Tuning a nanobody against a helix-turn-helix transcriptional regulator

The target, a helix-turn-helix transcriptional regulator from the Terrabacteria group (possibly one domain of it): MFAEKLPVIDMQATGRNIEALRRKHHLKVVDVQDFFDFNTPQAIYKWESGRSLPSLENLVALARMYGCSIEEILVIRDHKP

The starting nanobody, numbered sequentially along its chain: EVQLVESGGGVVQPGGSLRLSCAASGSDFIIARTAWYRQAPGKQRELVALITITGSTKSADSVKGRFTISRVNAKDTVYLQMNSLRPEDTALYYCYMRAWLSGSGVDYWGQGTLVTVSS

A model of the two together, with the target as the first chain:
Amino acid sequence: MFAEKLPVIDMQATGRNIEALRRKHHLKVVDVQDFFDFNTPQAIYKWESGRSLPSLENLVALARMYGCSIEEILVIRDHKP
Amino acid sequence: EVQLVESGGGVVQPGGSLRLSCAASGSDFIIARTAWYRQAPGKQRELVALITITGSTKSADSVKGRFTISRVNAKDTVYLQMNSLRPEDTALYYCYMRAWLSGSGVDYWGQGTLVTVSS
């Protein structure tokens, strides 16, 4: 009997990618906050720490801001640590 | 450099509708937040409606339920659909865009398009 394995998003690795992409572009958290018109930086902190994912709309916008694809932001694993 | 082109203003009777549009042109930019402002004679310029890069909106209380802001990112264009127009909506309407170029946000303003609501 086979169980299908669905890929999962590695939240911590994705968060590290998001932070690395911001730093690669020499951007501060306040720059990303301004780009999204967020009242506080809390969402960005949660993304970069892996505590939450950006919404789909926010991922599209981050990809545009960082000049990459959504797939380059997300780290996807096949159930293996 | 970014250049804004506005259109859609004109004269309309009370209760009528107009659709304003504003397109950005240039190279190597991303439009972040964008908005419509208006200024009536003898009054300060006020925000009418704003839309963020992800589609979140806010509007002045005086236009809620009557005006709808939208954007088409593939065209770098923002629209203002104005319904149920009233004489007090008469104003010069300005397109505003914050464009990101090389990691820096820069504010751009249109020249304004006149909307006149009168019978």

All structures and binding effects here are model predictions, so experiments might show something different.

1. Q: What happens with tryptophan in place of the binder's Thr52 and lysine in place of its Arg98? A: The design ranks far worse than its parent, the starting nanobody. In the parent, Thr52 in CDR2 rests against target Asp37, and Arg98 in CDR3 forms a salt bridge with target Asp34. The variant cannot be placed reliably on the target. Added bulk or an altered charge pair could be responsible.

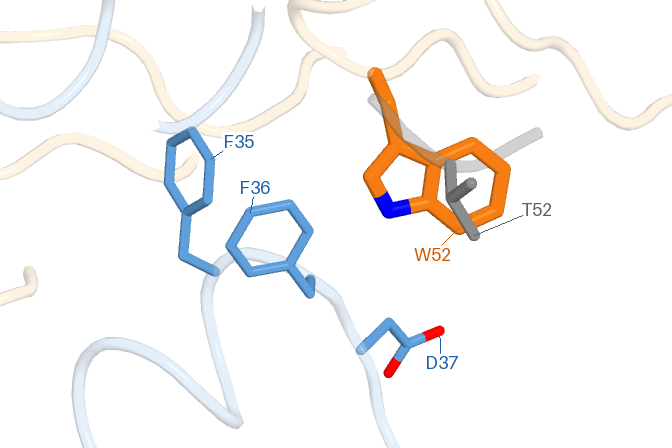
Tryptophan in place of Thr52, with the old side chain gray, the new one orange, and target Phe35, Phe36 and Asp37 blue. The close-ups each come from a single predicted structure, whose polar contacts are dashed; the discussion ignores those that don't recur across predictions.

2. Q: How about leucine in place of Ala32 and aspartate in place of Gly103? A: This ranks worse. Ala32 in CDR1 sits against target Phe35, while Gly103 in CDR3 grazes target Leu27. The new binding position is uncertain, but leucine may be too large for alanine's space, or a charge may be unwelcome beside the nonpolar Leu27.

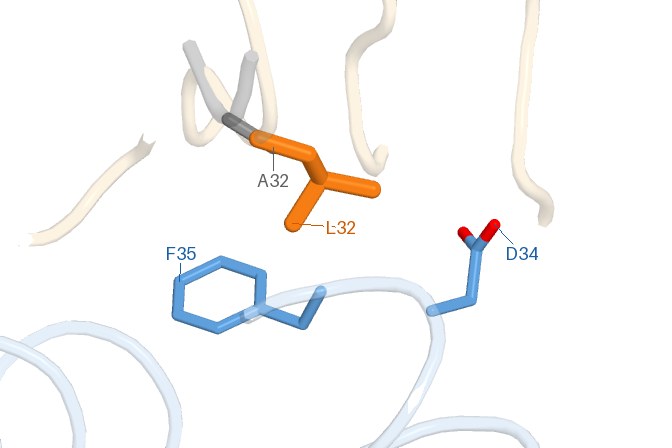
Leucine in place of Ala32, overlaid on the parent's pose near target Asp34 and Phe35.

3. Q: What does arginine in place of both Ile30 and Ile53 do? A: The variant ranks far worse. Ile30 in CDR1 contacts target Phe35 and Arg64, and Ile53 in CDR2 contacts target Phe35, Phe36 and Ala61. No dependable complex emerges with the arginines, whose long, charged side chains are plausibly a poor match for this largely hydrophobic patch.

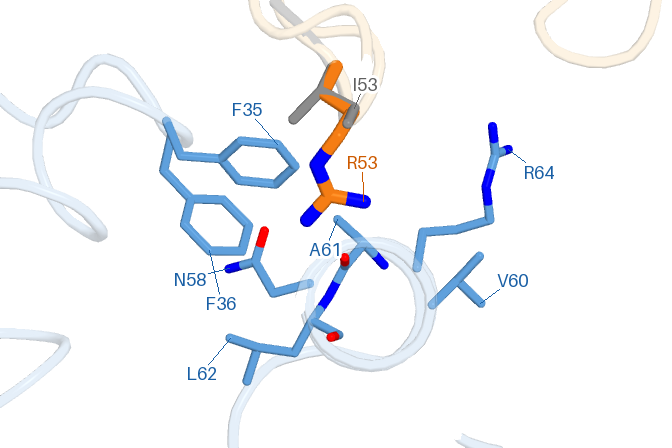
Arginine in place of Ile53, overlaid on the parent's pose near target Phe35, Phe36 and Ala61.

4. Q: And isoleucine in place of Thr52, on its own? A: It ranks worse. Threonine lies against target Asp37, whereas the isoleucine variant has no clear placement. Both side chains branch at the beta carbon, but isoleucine is larger and lacks the hydroxyl, which suggests that something small or polar suits this spot beside a carboxylate.

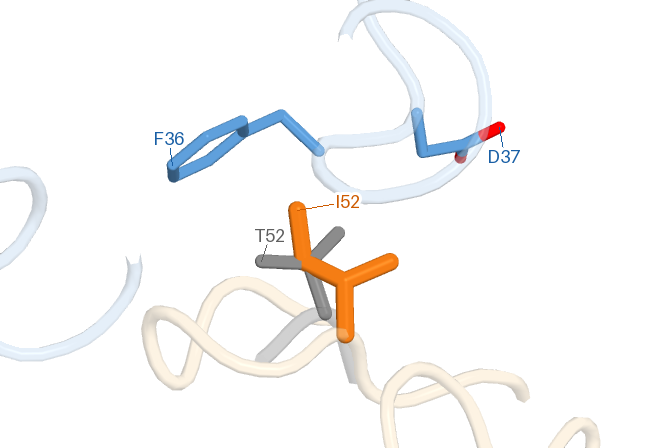
Isoleucine in place of Thr52, with target Phe36 and Asp37.

5. Q: What comes of tryptophan in place of Phe29 and asparagine in place of Gly103? A: The design ranks better and becomes the parent. Neither aromatic residue at position 29 in CDR1 makes a lasting target contact. Asn103, however, settles against target Leu27, which glycine only brushes. That fuller contact is a plausible source of the gain, though this step does not separate the two mutations.

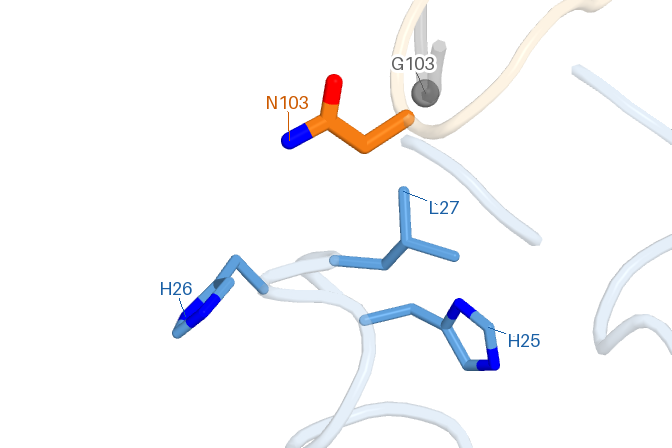
Asparagine in place of Gly103, with target His25, His26 and Leu27.

6. Q: How does the binder fare with glutamate in place of Ile30 and methionine in place of Ile53? A: It ranks far worse. Both isoleucines lean on target Phe35, and without them the binding position is unresolved. Glutamate could in principle pair with target Arg64, but it also brings charge to an aromatic surface. Methionine stays hydrophobic but gives up isoleucine's compact, branched shape.

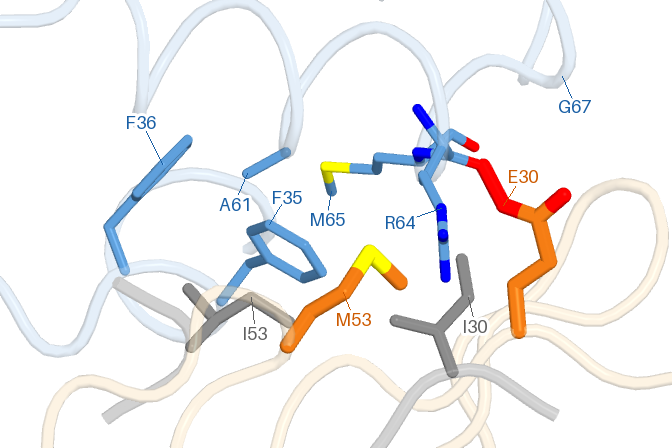
Methionine in place of Ile53 and glutamate in place of Ile30, with target Phe35, Phe36 and Arg64.

7. Q: What about lysine in place of Arg33 and valine in place of Asn103? A: The pair ranks worse. Arg33 in CDR1 forms salt bridges with target Asp34 and Asp37 and hydrogen-bonds to the Asp34 backbone. Lysine keeps only the Asp37 bridge, probably because one amino group cannot span as many partners as arginine's broad guanidinium. Val103 meets target His25 instead of Leu27, which may also matter.

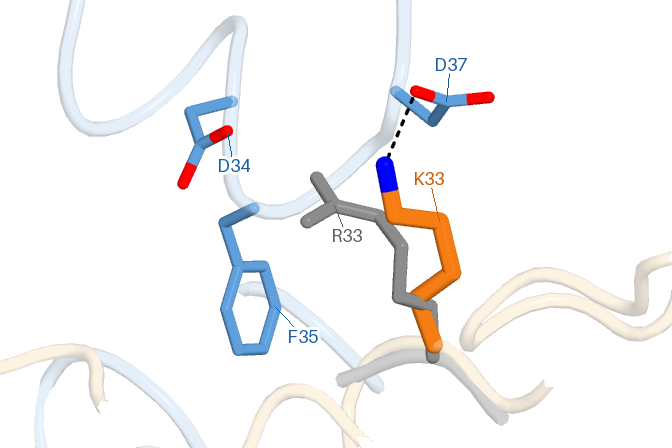
Lysine in place of Arg33, with target Asp34, Phe35 and Asp37.

8. Q: What is the effect of glutamate in place of Val106? A: The design ranks about the same, and the parent stays. Neither side chain at this CDR3 position engages the target consistently. Elsewhere, the binder's Asn103 gains a hydrogen bond to the backbone of target His25, with no evident benefit.

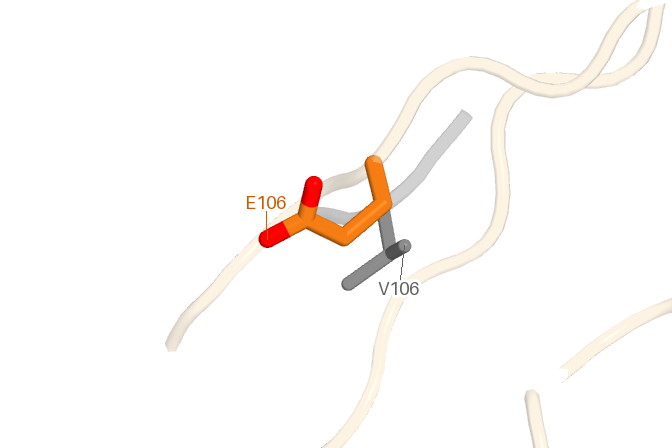
Glutamate in place of Val106, with no target residue close enough to draw.

9. Q: Suppose the binder has methionine in place of Ile30 and glutamine in place of Thr54? A: Then it ranks far worse. Ile30 lies against target Phe35 and Arg64, and Thr54 in CDR2 against target Phe36 and Glu57. The variant finds no convincing position. Both mutations exchange a branched side chain for a longer, more flexible one, which may spoil a close fit.

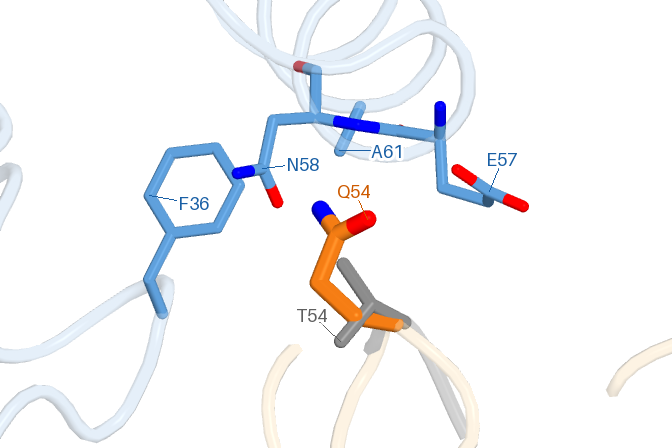
Glutamine in place of Thr54, overlaid on the parent's pose near target Phe36, Glu57 and Asn58.

10. Q: What follows from asparagine in place of Arg33 and arginine in place of Thr54? A: The result ranks far worse. Its contacts are too uncertain to read. Asparagine is neutral and cannot reproduce Arg33's salt bridges to target Asp34 and Asp37. Arginine at 54 might complement target Glu57, yet it could also crowd target Phe36, where threonine fits.

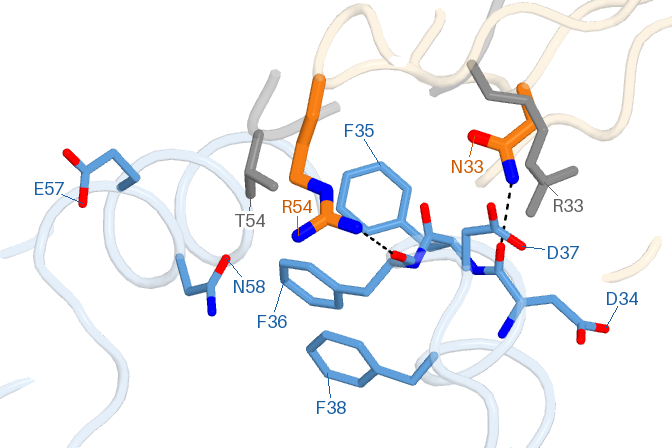
Arginine in place of Thr54 and asparagine in place of Arg33, with target Asp34, Phe36, Asp37 and Glu57.

11. Q: How about valine in place of Ser104? A: This ranks better and is carried forward. Neither residue at this CDR3 position holds a steady contact with the target, and the binder's Arg98 loses its close packing with target Asp34 while keeping the salt bridge. The contacts do not explain the gain. Valine might restrict the loop's shape, but that is conjecture.

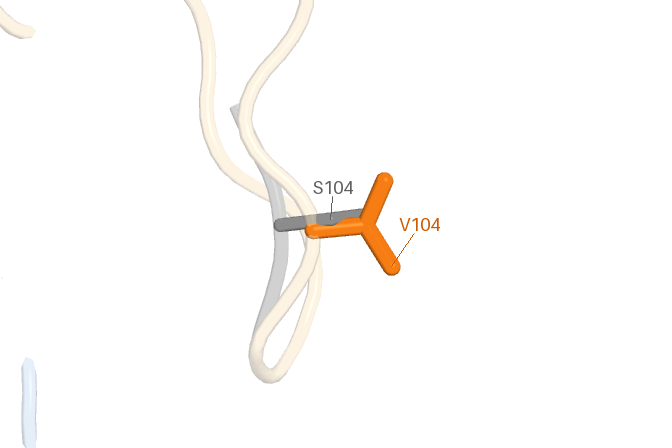
Valine in place of Ser104, with no target residue close enough to draw.

12. Q: What happens with glutamine in place of Trp29 and glutamate in place of Ile30? A: The variant ranks far worse, and no trustworthy complex is predicted. Trp29 has no regular target contact to lose, whereas Ile30 touches target Phe35 and Arg64. Together with step 6, this casts suspicion on glutamate at 30, although Trp29 could be supporting CDR1 indirectly.

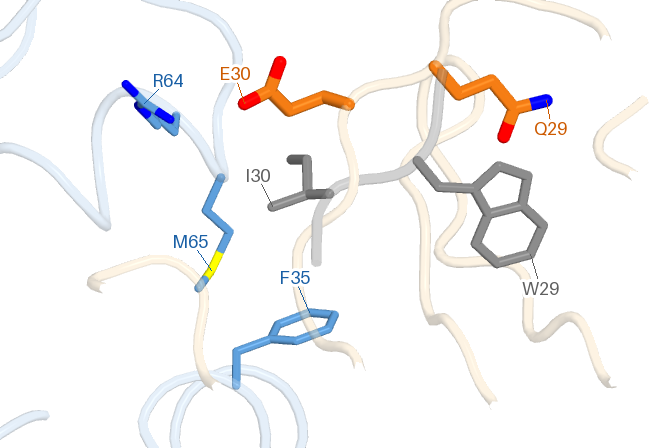
Glutamate in place of Ile30 and glutamine in place of Trp29, with target Phe35, Arg64 and Met65.

13. Q: And phenylalanine in place of Ile30, with asparagine in place of Arg98? A: This also ranks far worse, with the binder's placement in doubt. Asparagine lacks the charge for Arg98's salt bridge to target Asp34. Phenylalanine keeps position 30 hydrophobic, but its flat ring may not fit where isoleucine meets target Phe35 and Arg64.

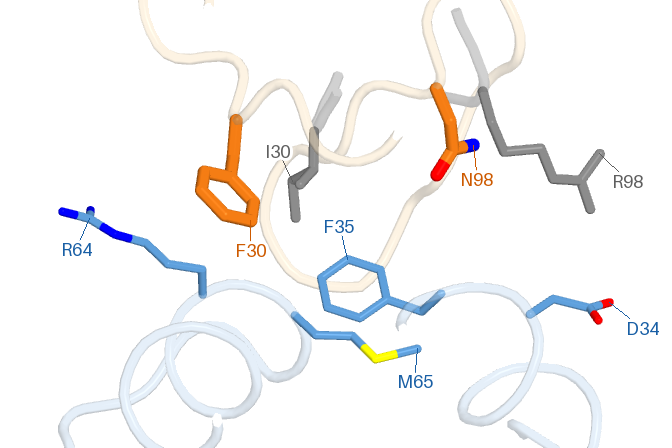
Phenylalanine in place of Ile30 and asparagine in place of Arg98, with target Asp34, Phe35 and Arg64.

14. Q: What do isoleucine in place of Arg33 and histidine in place of Arg98 do? A: They leave the design ranking far worse. Both arginines form salt bridges with target Asp34 in the parent, and the variant has no well-defined binding position. Isoleucine is nonpolar and histidine is mostly uncharged at neutral pH, so that aspartate probably loses both charged partners.

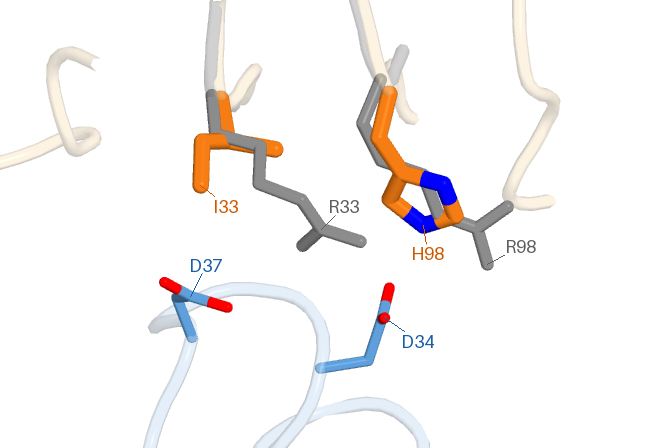
Isoleucine in place of Arg33 and histidine in place of Arg98, overlaid on the parent's pose near target Asp34 and Asp37.

15. Q: What about serine in place of Thr52 and asparagine in place of Ser56? A: The design ranks better, and both CDR2 mutations join the parent. Ser52 only skims target Phe36 and Asp37, where threonine presses against Asp37, and position 56 has no stable contact before or after. Relief of crowding at 52 would agree with the larger residues in steps 1 and 4, but Asn56 may contribute too.

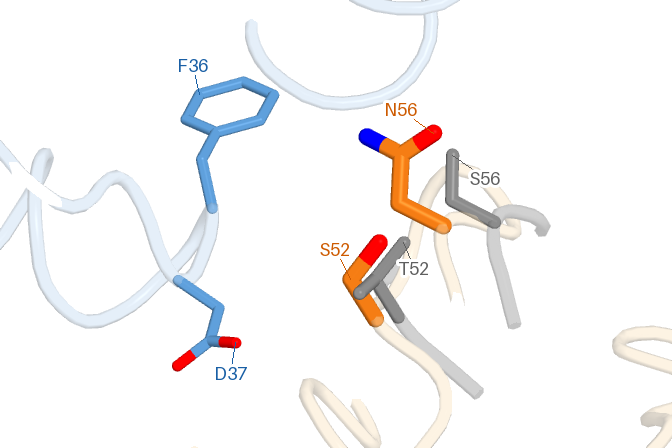
Serine in place of Thr52 and asparagine in place of Ser56, with target Phe36 and Asp37.

16. Q: What is the effect of glycine in place of Asn103, restoring the starting residue? A: It ranks far worse. In this parent, Asn103 hydrogen-bonds to the backbone of target His26 and nestles against His26 and Leu27. Glycine retains only a faint touch on Leu27. The binder's Trp100 also loses contact with target Asp34, while Ser52 gains closer contact with target Asp37. This lone mutation isolates the value of Asn103, whose amide likely anchors CDR3 to the target loop.

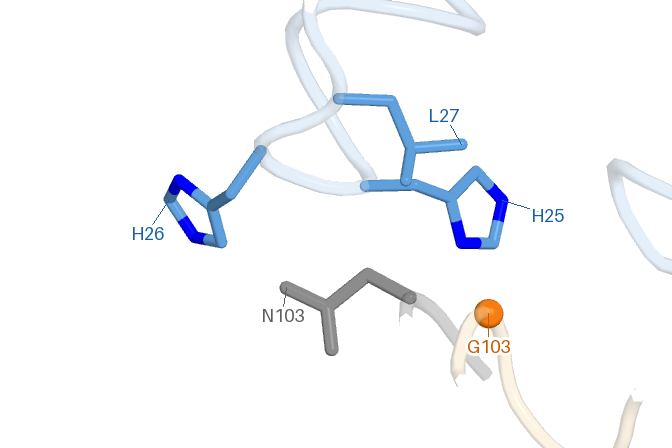
Glycine in place of Asn103, with target His25, His26 and Leu27.

17. Q: How does the binder fare with isoleucine in place of Trp29 and valine in place of Ile53? A: It ranks far worse. Val53 still meets target Phe35 and Phe36, but position 29 loses a glancing contact with target Arg64. In CDR3, Trp100 parts from target Asp34, and Asn103 trades its hydrogen bond to target His26 and its Leu27 contact for a hydrogen bond and packing with target His25. Smaller side chains may shift the whole interface, though neither mutation can be singled out.

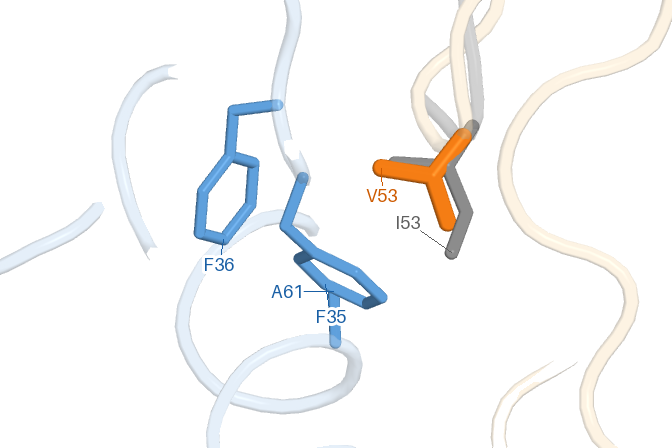
Valine in place of Ile53, with target Phe35, Phe36 and Ala61.

18. Q: What comes of arginine in place of Trp100 and valine in place of Ser102? A: The design ranks far worse. In the parent's CDR3, Trp100 spreads across target Asp31, Asp34, Phe35 and Met65, while Ser102 just reaches target Leu27. The variant cannot be positioned with confidence. Despite the nearby aspartates, arginine probably cannot replace the broad indole ring against Phe35 and Met65, though valine may share the blame.

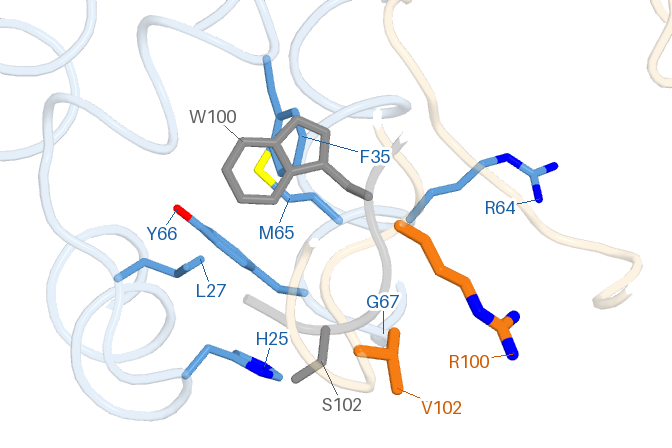
Arginine in place of Trp100 and valine in place of Ser102, with target Leu27, Phe35 and Met65.

The best design overall comes from step 15 and carries Trp29, Ser52, Asn56, Asn103 and Val104. It ranks far better than the start, and its interface is predicted with moderate confidence.

Its sequence: EVQLVESGGGVVQPGGSLRLSCAASGSDWIIARTAWYRQAPGKQRELVALISITGNTKSADSVKGRFTISRVNAKDTVYLQMNSLRPEDTALYYCYMRAWLSNVGVDYWGQGTLVTVSS

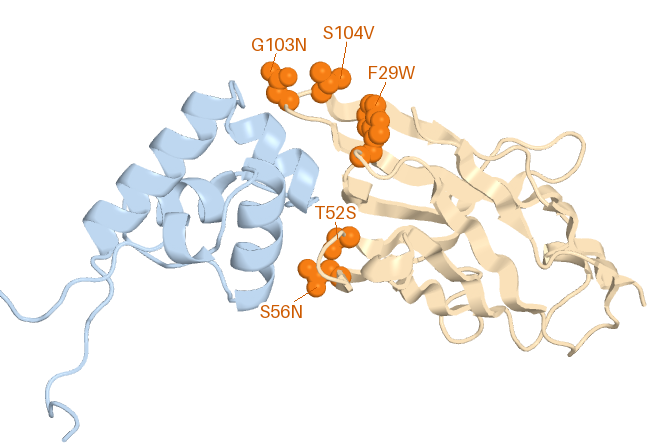
The whole final complex, with the target pale blue, the binder pale orange, and side chains that differ from the start as orange spheres.

The predictions favor a binder that covers target Phe35 and Phe36 with closely fitting, mostly nonpolar side chains: Ile30, Ala32, Ile53, Thr54 and the large ring of Trp100. Beside that patch, they favor arginines at binder positions 33 and 98 to pair with target Asp34, with Arg33 also reaching Asp37. These positions are only ever mutated alongside another, so their individual importance is inferred.

The evidence is more direct for asparagine at binder position 103, which supplies a hydrogen bond and packing at target His26 and Leu27, and for valine at 104, which helps without a steady contact. Position 52 appears to prefer a small, polar side chain. The predictions argue against adding bulk there, bringing charge onto the hydrophobic patch or removing the arginines. Even conservative mutations among the main contacts, such as lysine for arginine or valine for isoleucine, appear only in designs that rank worse.